# Shaping a minibinder against the acyltransferase YncA

How does a small helical protein grip a surface that mixes greasy side chains, charged groups and a glycine-rich loop? Nonpolar patches call for a match in shape, while exposed backbone and charges need polar partners to replace the water they lose. This is the problem posed by a site on L-amino acid N-acyltransferase YncA from Rhodanobacteraceae.

Target sequence: MTAGIRQQLPWTVRRAGPVDVDTLVALCAEHARYERAAYDPNGKAARLERVLSGEPSRLTAWVAEVDGTAIGYVAATSEFSTWSAGDFLHMDCLFVREGYRGLGVGAALMATLVAFARERGYAEVQWQTPDWNTEAERFYRREGALAQGKLRFSLAIAASEGRDGSFSAPASSP

The binder has 82 residues and meets the target through helix 1, helix 2 and a C-terminal loop, or tail.

Starting binder: SDEERREREERILHTARNVVGFGRSFARGVLRVLARRARDDGNDELLALLDRARASLEAGDDDAFVDDLFDALYASPYFDDL

Folding the sequences together gives this model.
Amino acid sequence: MTAGIRQQLPWTVRRAGPVDVDTLVALCAEHARYERAAYDPNGKAARLERVLSGEPSRLTAWVAEVDGTAIGYVAATSEFSTWSAGDFLHMDCLFVREGYRGLGVGAALMATLVAFARERGYAEVQWQTPDWNTEAERFYRREGALAQGKLRFSLAIAASEGRDGSFSAPASSP
Amino acid sequence: SDEERREREERILHTARNVVGFGRSFARGVLRVLARRARDDGNDELLALLDRARASLEAGDDDAFVDDLFDALYASPYFDDL
């Protein structure tokens, strides 16, 4: 086995924890703006804190930083494939802040996720990108990913409407 | 279009200034990362531009470095990457 000195990157990539949720919400808001999507931060820091505190956590995330300033993030969830009868990761988010793109930060974040997947025995990492985002597609192909066309469907599930509080169910006797 | 080109140039300049703003050690690291990608892809034009930017950086000429880095990023096929 050969152990060489790794080239130092100009940024650090570290695992995000519950203390990072305000940073993650800020990055998510910038990410949503980049993708022309609405993002309401209300309540999301608390929900992210809970999911990142789980053991095992349902969400795994990393931030890229320069001198304590977050410049990007990657987040993934663990999935199970019925057909392969095996685990894979879904990369839910990969984002680099404007002004820091094109410098290799995205590749470093992806490499960190891939190393995590390898260490934990995941067979692959899957994700999606909008079909209009040809720049991201080029980046992903350069990183070795294979594209597969599929339609993504979503079906909203309406919440049950609660009572307005004008009556209560009877209490049981005694 | 001229508007799209101007907007892209503004993003590139903003990035070059950020790199200088984080200091010489950060700037050297960025040049190493970009040069490795260019070398792996056989992109001799980008390597030459990055060599010019490195020379300006080592000379301590921040204004020249921003200009030379701008030229490298403008030519870089990776600039639109994450």

All structures and outcomes here are computed rather than measured, with each effect judged by comparing predicted interfaces. Every variant is built on the baseline, the best design so far, and mutations always refer to the binder.

## The helical face and the tail

What happens with V19M in helix 1 and L82W at the tip of the tail?

Result: The ranking is essentially unchanged, and the starting design remains the baseline. Binder position 19 only grazes target Leu103 with either side chain. The binder's Trp82 keeps leucine's contacts with target Leu94, Val96, Gly106 and Phe139, adds packing on Tyr34, Phe95, Arg101 and Tyr140, and hydrogen bonds to Tyr140. Meanwhile, binder Thr15 loses its hold on target Gly99, which may offset those gains.

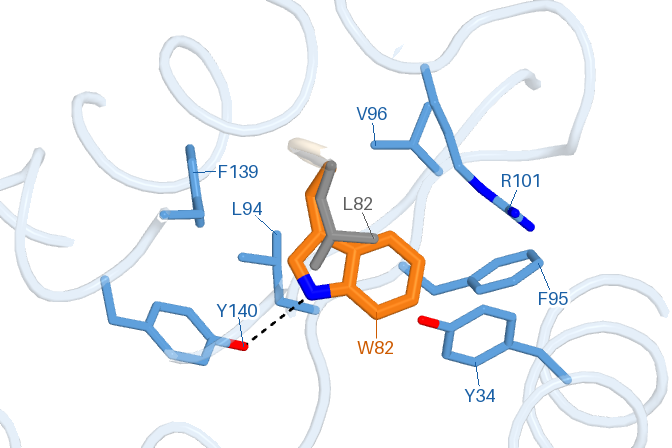
L82W near target Tyr34, Leu94, Phe139 and Tyr140, with the old side chain gray, the new one orange and target residues blue. Here and below, any dashes link polar atoms that lie close in one sampled model; the discussion ignores those that don't recur across predictions.

How does helix 2 respond to F26W and L34E?

Result: The variant ranks far worse, and no reliable pose emerges. In the baseline, binder Phe26 rests on target Pro10 and Val66, and binder Leu34 on target Leu103. Tryptophan may crowd the first patch, while glutamate would bring a charge against the second.

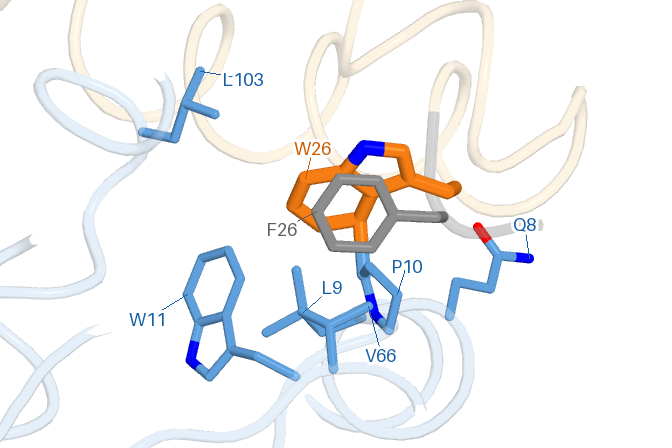
F26W beside target Pro10, Trp11, Val66 and Leu103.

What about V30F in helix 2 with D80N in the tail?

Result: The pair is predicted to destabilize the complex severely, leaving the binder's placement uncertain. Binder Val30 originally fits against target Pro10 and Leu103, where a ring may be too bulky. Neutralizing binder Asp80 should ease repulsion from target Glu135, but any benefit is hidden in this pairing.

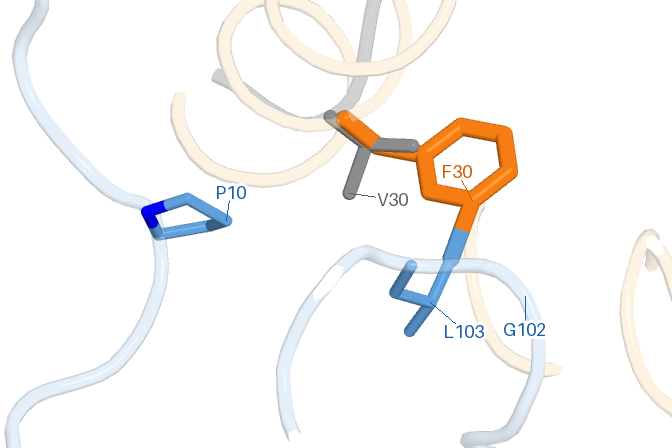
V30F with target Pro10, Gly102 and Leu103.

What do two leucines, V33L in helix 2 and D81L in the tail, do?

Result: They are expected to reduce affinity sharply, and the binder cannot be placed with confidence. Binder Val33 normally meets target Trp11. Binder Asp81 packs against target Phe139, forms a salt bridge with Arg142 and makes a backbone hydrogen bond to Gly102. Leucine cannot supply that salt bridge, a plausible cost, although the added bulk at position 33 may also matter.

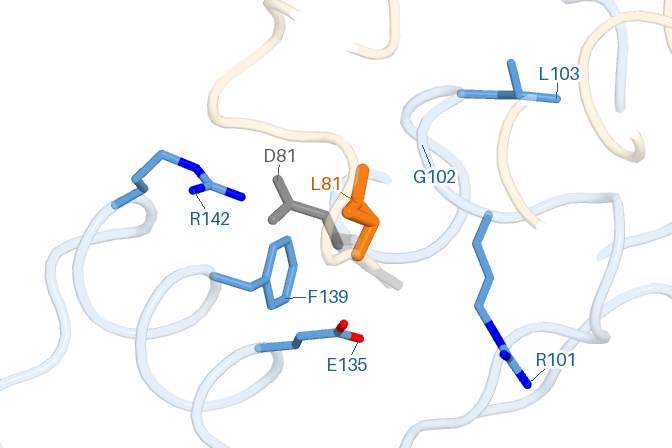
D81L among target Gly102, Phe139 and Arg142.

How do T15E, N18W, L34T and D80R, spread over both helices and the tail, fare?

Result: The modelled interface deteriorates greatly, with no dependable pose. In the baseline, binder Thr15 and Asn18 both hydrogen bond to the backbone of target Gly99, an arrangement larger side chains may not reproduce. Threonine at binder position 34 would also offer target Leu103 less nonpolar surface. The binder's Arg80 might suit target Glu135, but its effect cannot be separated.

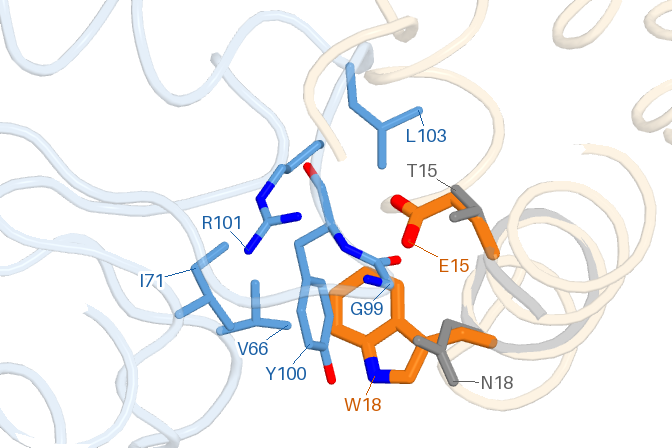
N18W and T15E laid onto the earlier design's pose, near target Gly99, Tyr100 and Leu103.

What follows from the aromatic pair V30W and D81Y?

Result: This variant ranks much worse and has no trustworthy arrangement on the target. It enlarges the binder valine that lies against target Pro10 and Leu103, and removes the carboxylate that pairs with target Arg142. Crowding, lost charge pairing or both could be responsible.

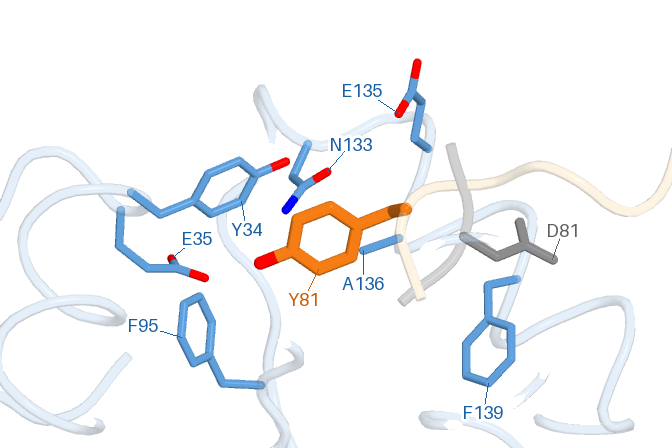
D81Y with target Tyr34, Phe95, Glu135 and Phe139.

And the hydroxyl-bearing pair F26Y and D81S?

Result: A large drop in affinity is expected, and the new contacts are unresolved. Tyrosine adds a polar group to the binder ring facing the target's nonpolar Pro10 and Val66. Serine gives up the salt bridge to target Arg142. Both small and large replacements for binder Asp81 now accompany losses, suggesting that its charge matters, though it is never changed alone.

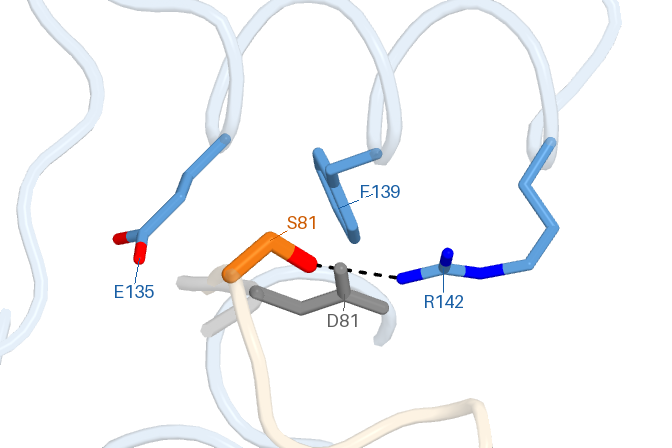
D81S near target Glu135, Phe139 and Arg142.

What is the effect of H14R and F22D in helix 1, F26I in helix 2 and Y78T in the tail?

Result: The set is predicted to destabilize the complex strongly, and no clear binding mode remains. In the baseline, binder Phe22 and Phe26 together cover target Pro10, Val66 and Tyr100, while binder Tyr78 lies against target Arg142. Removing these rings probably costs more than replacing binder His14, which only brushes target Glu98 and Gly99.

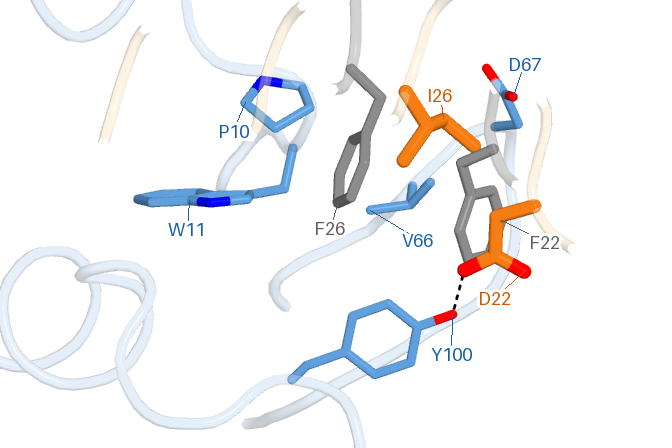
F26I and F22D beside target Pro10, Val66 and Tyr100.

## The rim and the C-terminal pocket

How does the design respond to R32Y in helix 2 and F79M in the tail?

Result: The modelled interface improves, and this variant becomes the baseline. Binder position 32 trades a hydrogen bond to the backbone of target Gln8 for packing on Gln7 and Leu9. The binder's flexible Met79 settles against target Gly102, which phenylalanine hardly reaches. Elsewhere, binder Val33 gains contact with target Pro10, and binder Asp80 forms a salt bridge with target Arg138. Closer packing may explain the gain, but neither mutation can take sole credit.

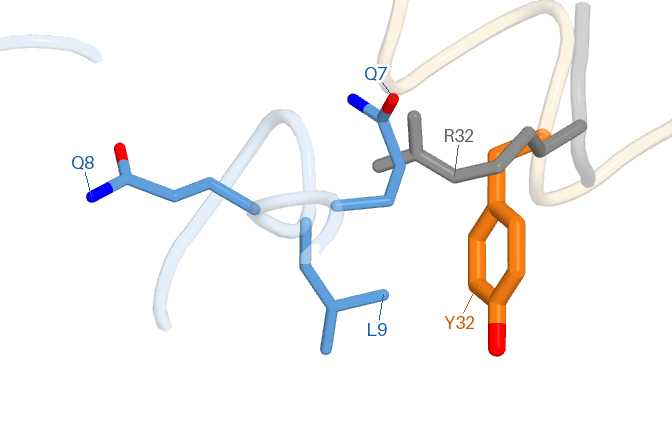
R32Y alongside target Gln7, Gln8 and Leu9.

What comes of T15S in helix 1 with L34Y in helix 2?

Result: The variant ranks far below the new baseline, without a credible pose. Both original binder residues touch target Leu103, and the threonine also meets target Gly99. Removing a methyl group from one while giving the other a bulky polar ring may spoil the fit around that leucine.

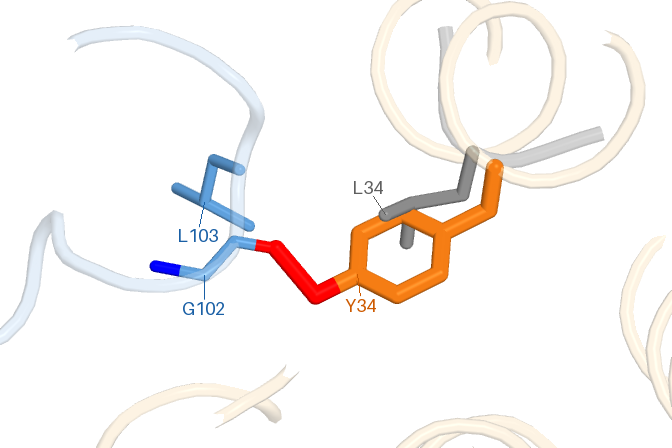
L34Y next to target Gly102 and Leu103.

What does H14K in helix 1 do alone?

Result: Predicted affinity stays about level, so the mutation is not adopted. The binder's Lys14 forms a salt bridge with target Glu98, where histidine makes only glancing contact. The attraction may do little more than repay the cost of shedding water and restraining a long side chain.

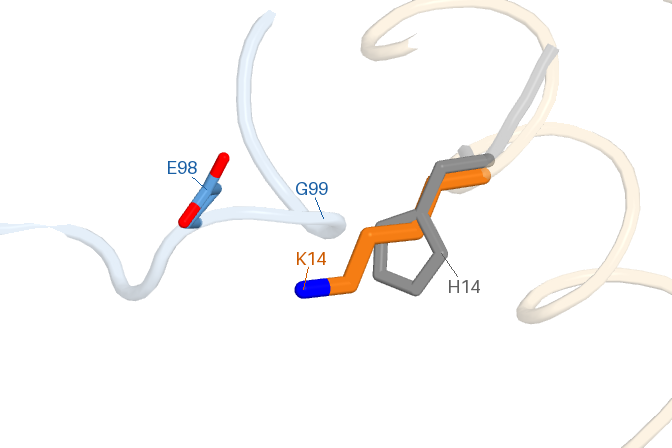
H14K with target Glu98 and Gly99.

What does L82P do at the tip of the tail?

Result: It is predicted to stabilize the complex greatly and joins the baseline. The binder's Pro82 retains packing on target Val96 and Phe139 and the backbone hydrogen bond to Gly106. It now packs on target Gly106 in place of Leu94, while binder Asp80 loses its salt bridge to target Arg138. These contacts alone do not explain so large a gain. One possibility is that proline's compact ring holds the tail in a shape that suits the pocket.

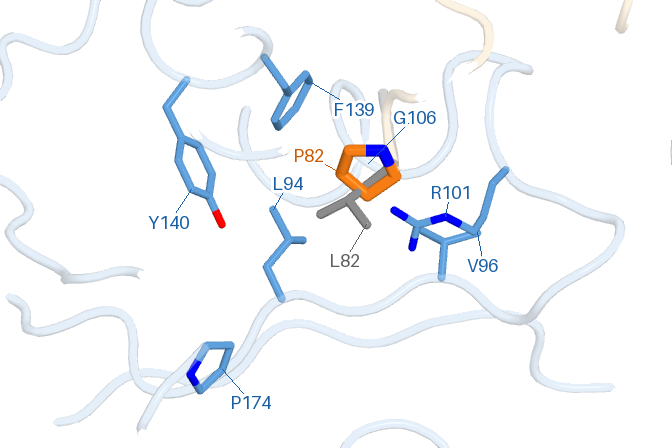
L82P among target Leu94, Val96, Gly106 and Phe139.

How do R11L and H14K in helix 1 combine with Y32R in helix 2 and Y78H in the tail?

Result: Together they are expected to enhance affinity, and all four carry forward. The binder's Leu11 and Lys14 pack on target Glu98 and Gly99 respectively, firming up marginal contacts. Binder His78 keeps the packing on target Arg142 and adds a hydrogen bond to it. The binder's restored Arg32 gives up target Leu9 and merely skims Gln8.

Other contacts shift too. Binder Arg37 leaves behind both repulsion from target Arg142 and a salt bridge with Glu143, and hydrogen bonds to the backbone of target Gly102. Binder Asp80 gains a backbone hydrogen bond to target Arg101, while binder Val30 loses target Leu103. Better polar pairing may underlie the gain, which cannot be assigned to any one mutation.

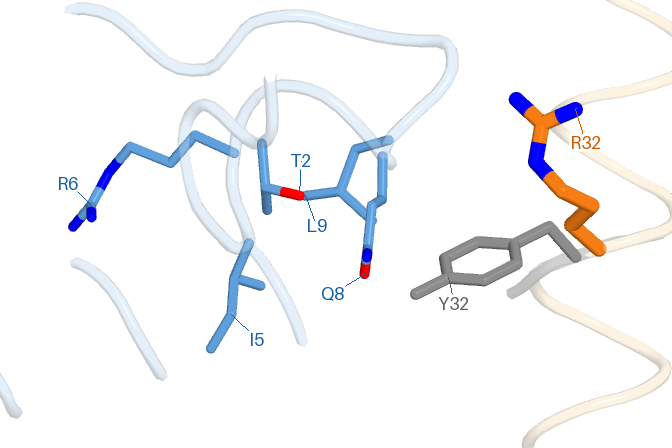
Y32R near target Ile5, Arg6, Gln8 and Leu9.

## Along the target's glycine-rich loop

What does T15S do by itself?

Result: It ranks worse and is set aside. The binder's Ser15 preserves the hydrogen bond and packing with target Gly99 but no longer reaches Leu103. Although binder Leu73 picks up contact with that leucine, threonine's methyl group appears to be worth keeping.

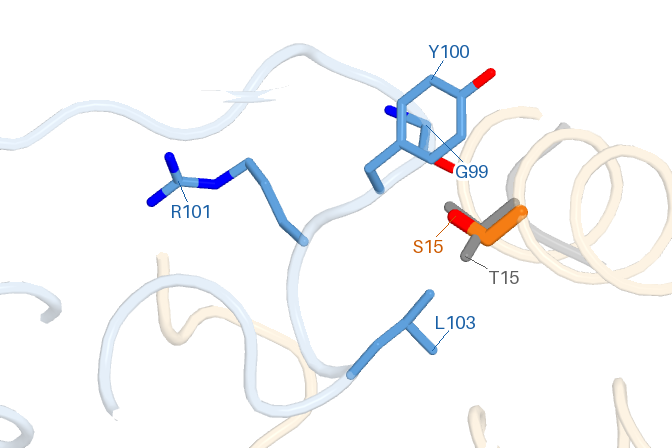
T15S beside target Gly99, Tyr100 and Leu103.

And T15Y at the same position?

Result: The modelled interface deteriorates drastically, and the pose becomes unreliable. Tyrosine also has a hydroxyl, but carries it far from the helix on a rigid ring. It probably cannot fit where threonine nestles against target Gly99 and Leu103. Taken with serine, this suggests a narrow size preference.

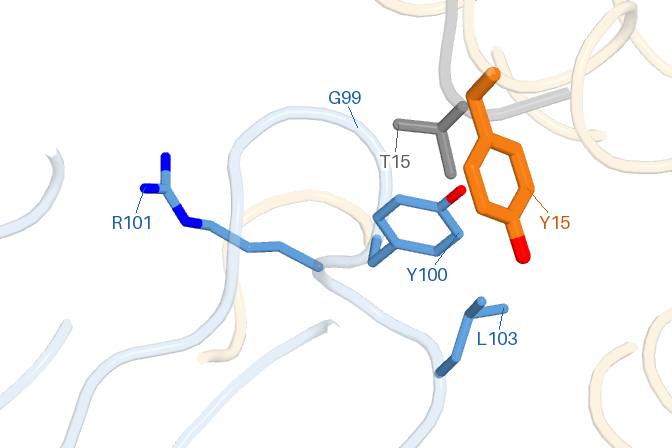
T15Y with target Gly99, Tyr100, Arg101 and Leu103.

What happens when F22Y and F26Y add a hydroxyl to each helix?

Result: The pair is expected to reduce affinity greatly. The baseline phenylalanines together cover target Pro10, Val66, Thr69 and Tyr100. In the variant, both rings leave that patch: binder Tyr22 hydrogen bonds to target Glu98, and binder Tyr26 bonds to that residue's backbone and packs on target Arg97. Binder Asp80 also loses its bond to target Arg101. The new polar contacts seem a poor exchange for nonpolar burial.

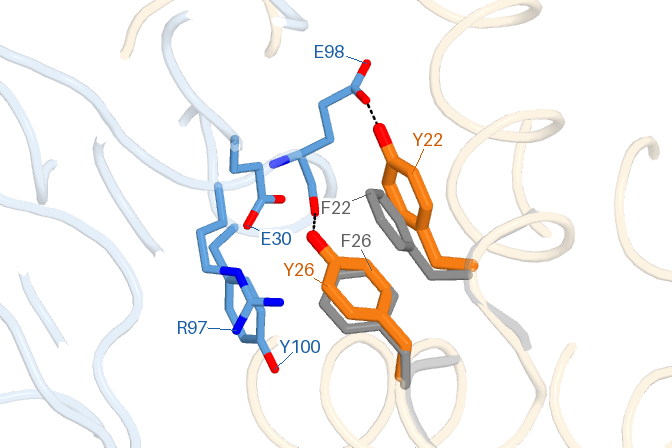
F22Y and F26Y near target Arg97, Glu98 and Tyr100, with the old binder laid onto the new pose.

How does T15Q fare alongside the tail mutations M79Q, D81Y and P82L?

Result: The combination ranks far worse, with no well-defined placement. It replaces the binder threonine fitted to target Gly99 and Leu103, the methionine on Gly102, the aspartate paired with Arg142 and the proline beside Val96. Earlier single mutations make positions 15 and 82 likely contributors, though their shares are unknown.

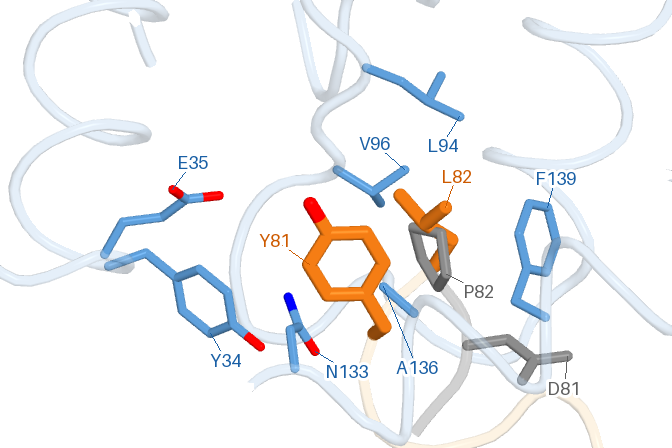
P82L and D81Y among target Tyr34, Leu94, Val96 and Phe139.

What do L11N in helix 1 and M79Y in the tail bring?

Result: They are predicted to destabilize the complex, so the baseline stands. Binder Asn11 still lies against target Glu98. Binder Tyr79 packs on target Arg101 and Gly102 and gains a backbone hydrogen bond to Gly102, but binder Asp81 loses its own bond to that glycine. Binder Pro82 also shifts from target Val96 to Leu94. The ring may gain local contacts at the expense of the tail's overall seating, although the mutation at position 11 could contribute.

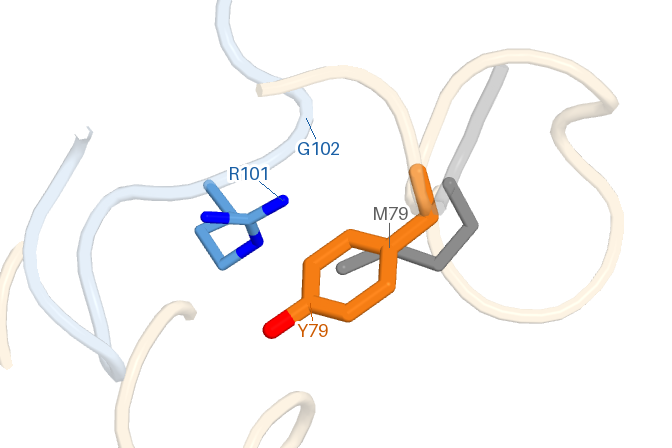
M79Y against target Arg101 and Gly102.

## The interface as a whole

The best design carries R11L, H14K, Y78H, F79M and L82P, with binder position 32 back at arginine. It ranks far better than the start, and its interface is predicted with confidence.

Final binder: SDEERREREELILKTARNVVGFGRSFARGVLRVLARRARDDGNDELLALLDRARASLEAGDDDAFVDDLFDALYASPHMDDP

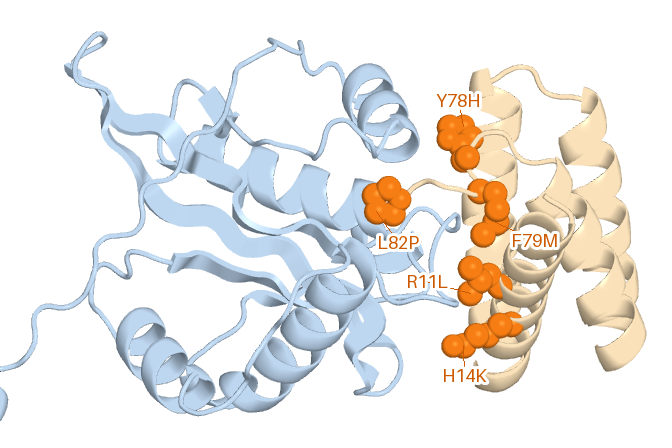
The whole final complex, with the target pale blue, the binder pale orange and side chains that differ from the start as orange spheres.

In the tail, the predictions most clearly favor a compact proline at binder position 82, against target Val96, Gly106 and Phe139. Evidence from combined mutations also supports an acidic Asp81 and a hydrogen-bonding His78 facing target Arg142, with a flexible methionine at binder position 79 over target Gly102.

On the helices, they favor the binder's small, branched Thr15, which offers a hydroxyl to target Gly99 and a methyl group to Leu103. With less direct support, they favor keeping the binder's polar Asn18, phenylalanines at 22 and 26, and modest aliphatic side chains at 30, 33 and 34. They argue against resizing position 15, adding bulk or polarity to the nonpolar helical face, removing the charge at 81, or gaining new contacts at the cost of the fit along the target's glycine-rich loop.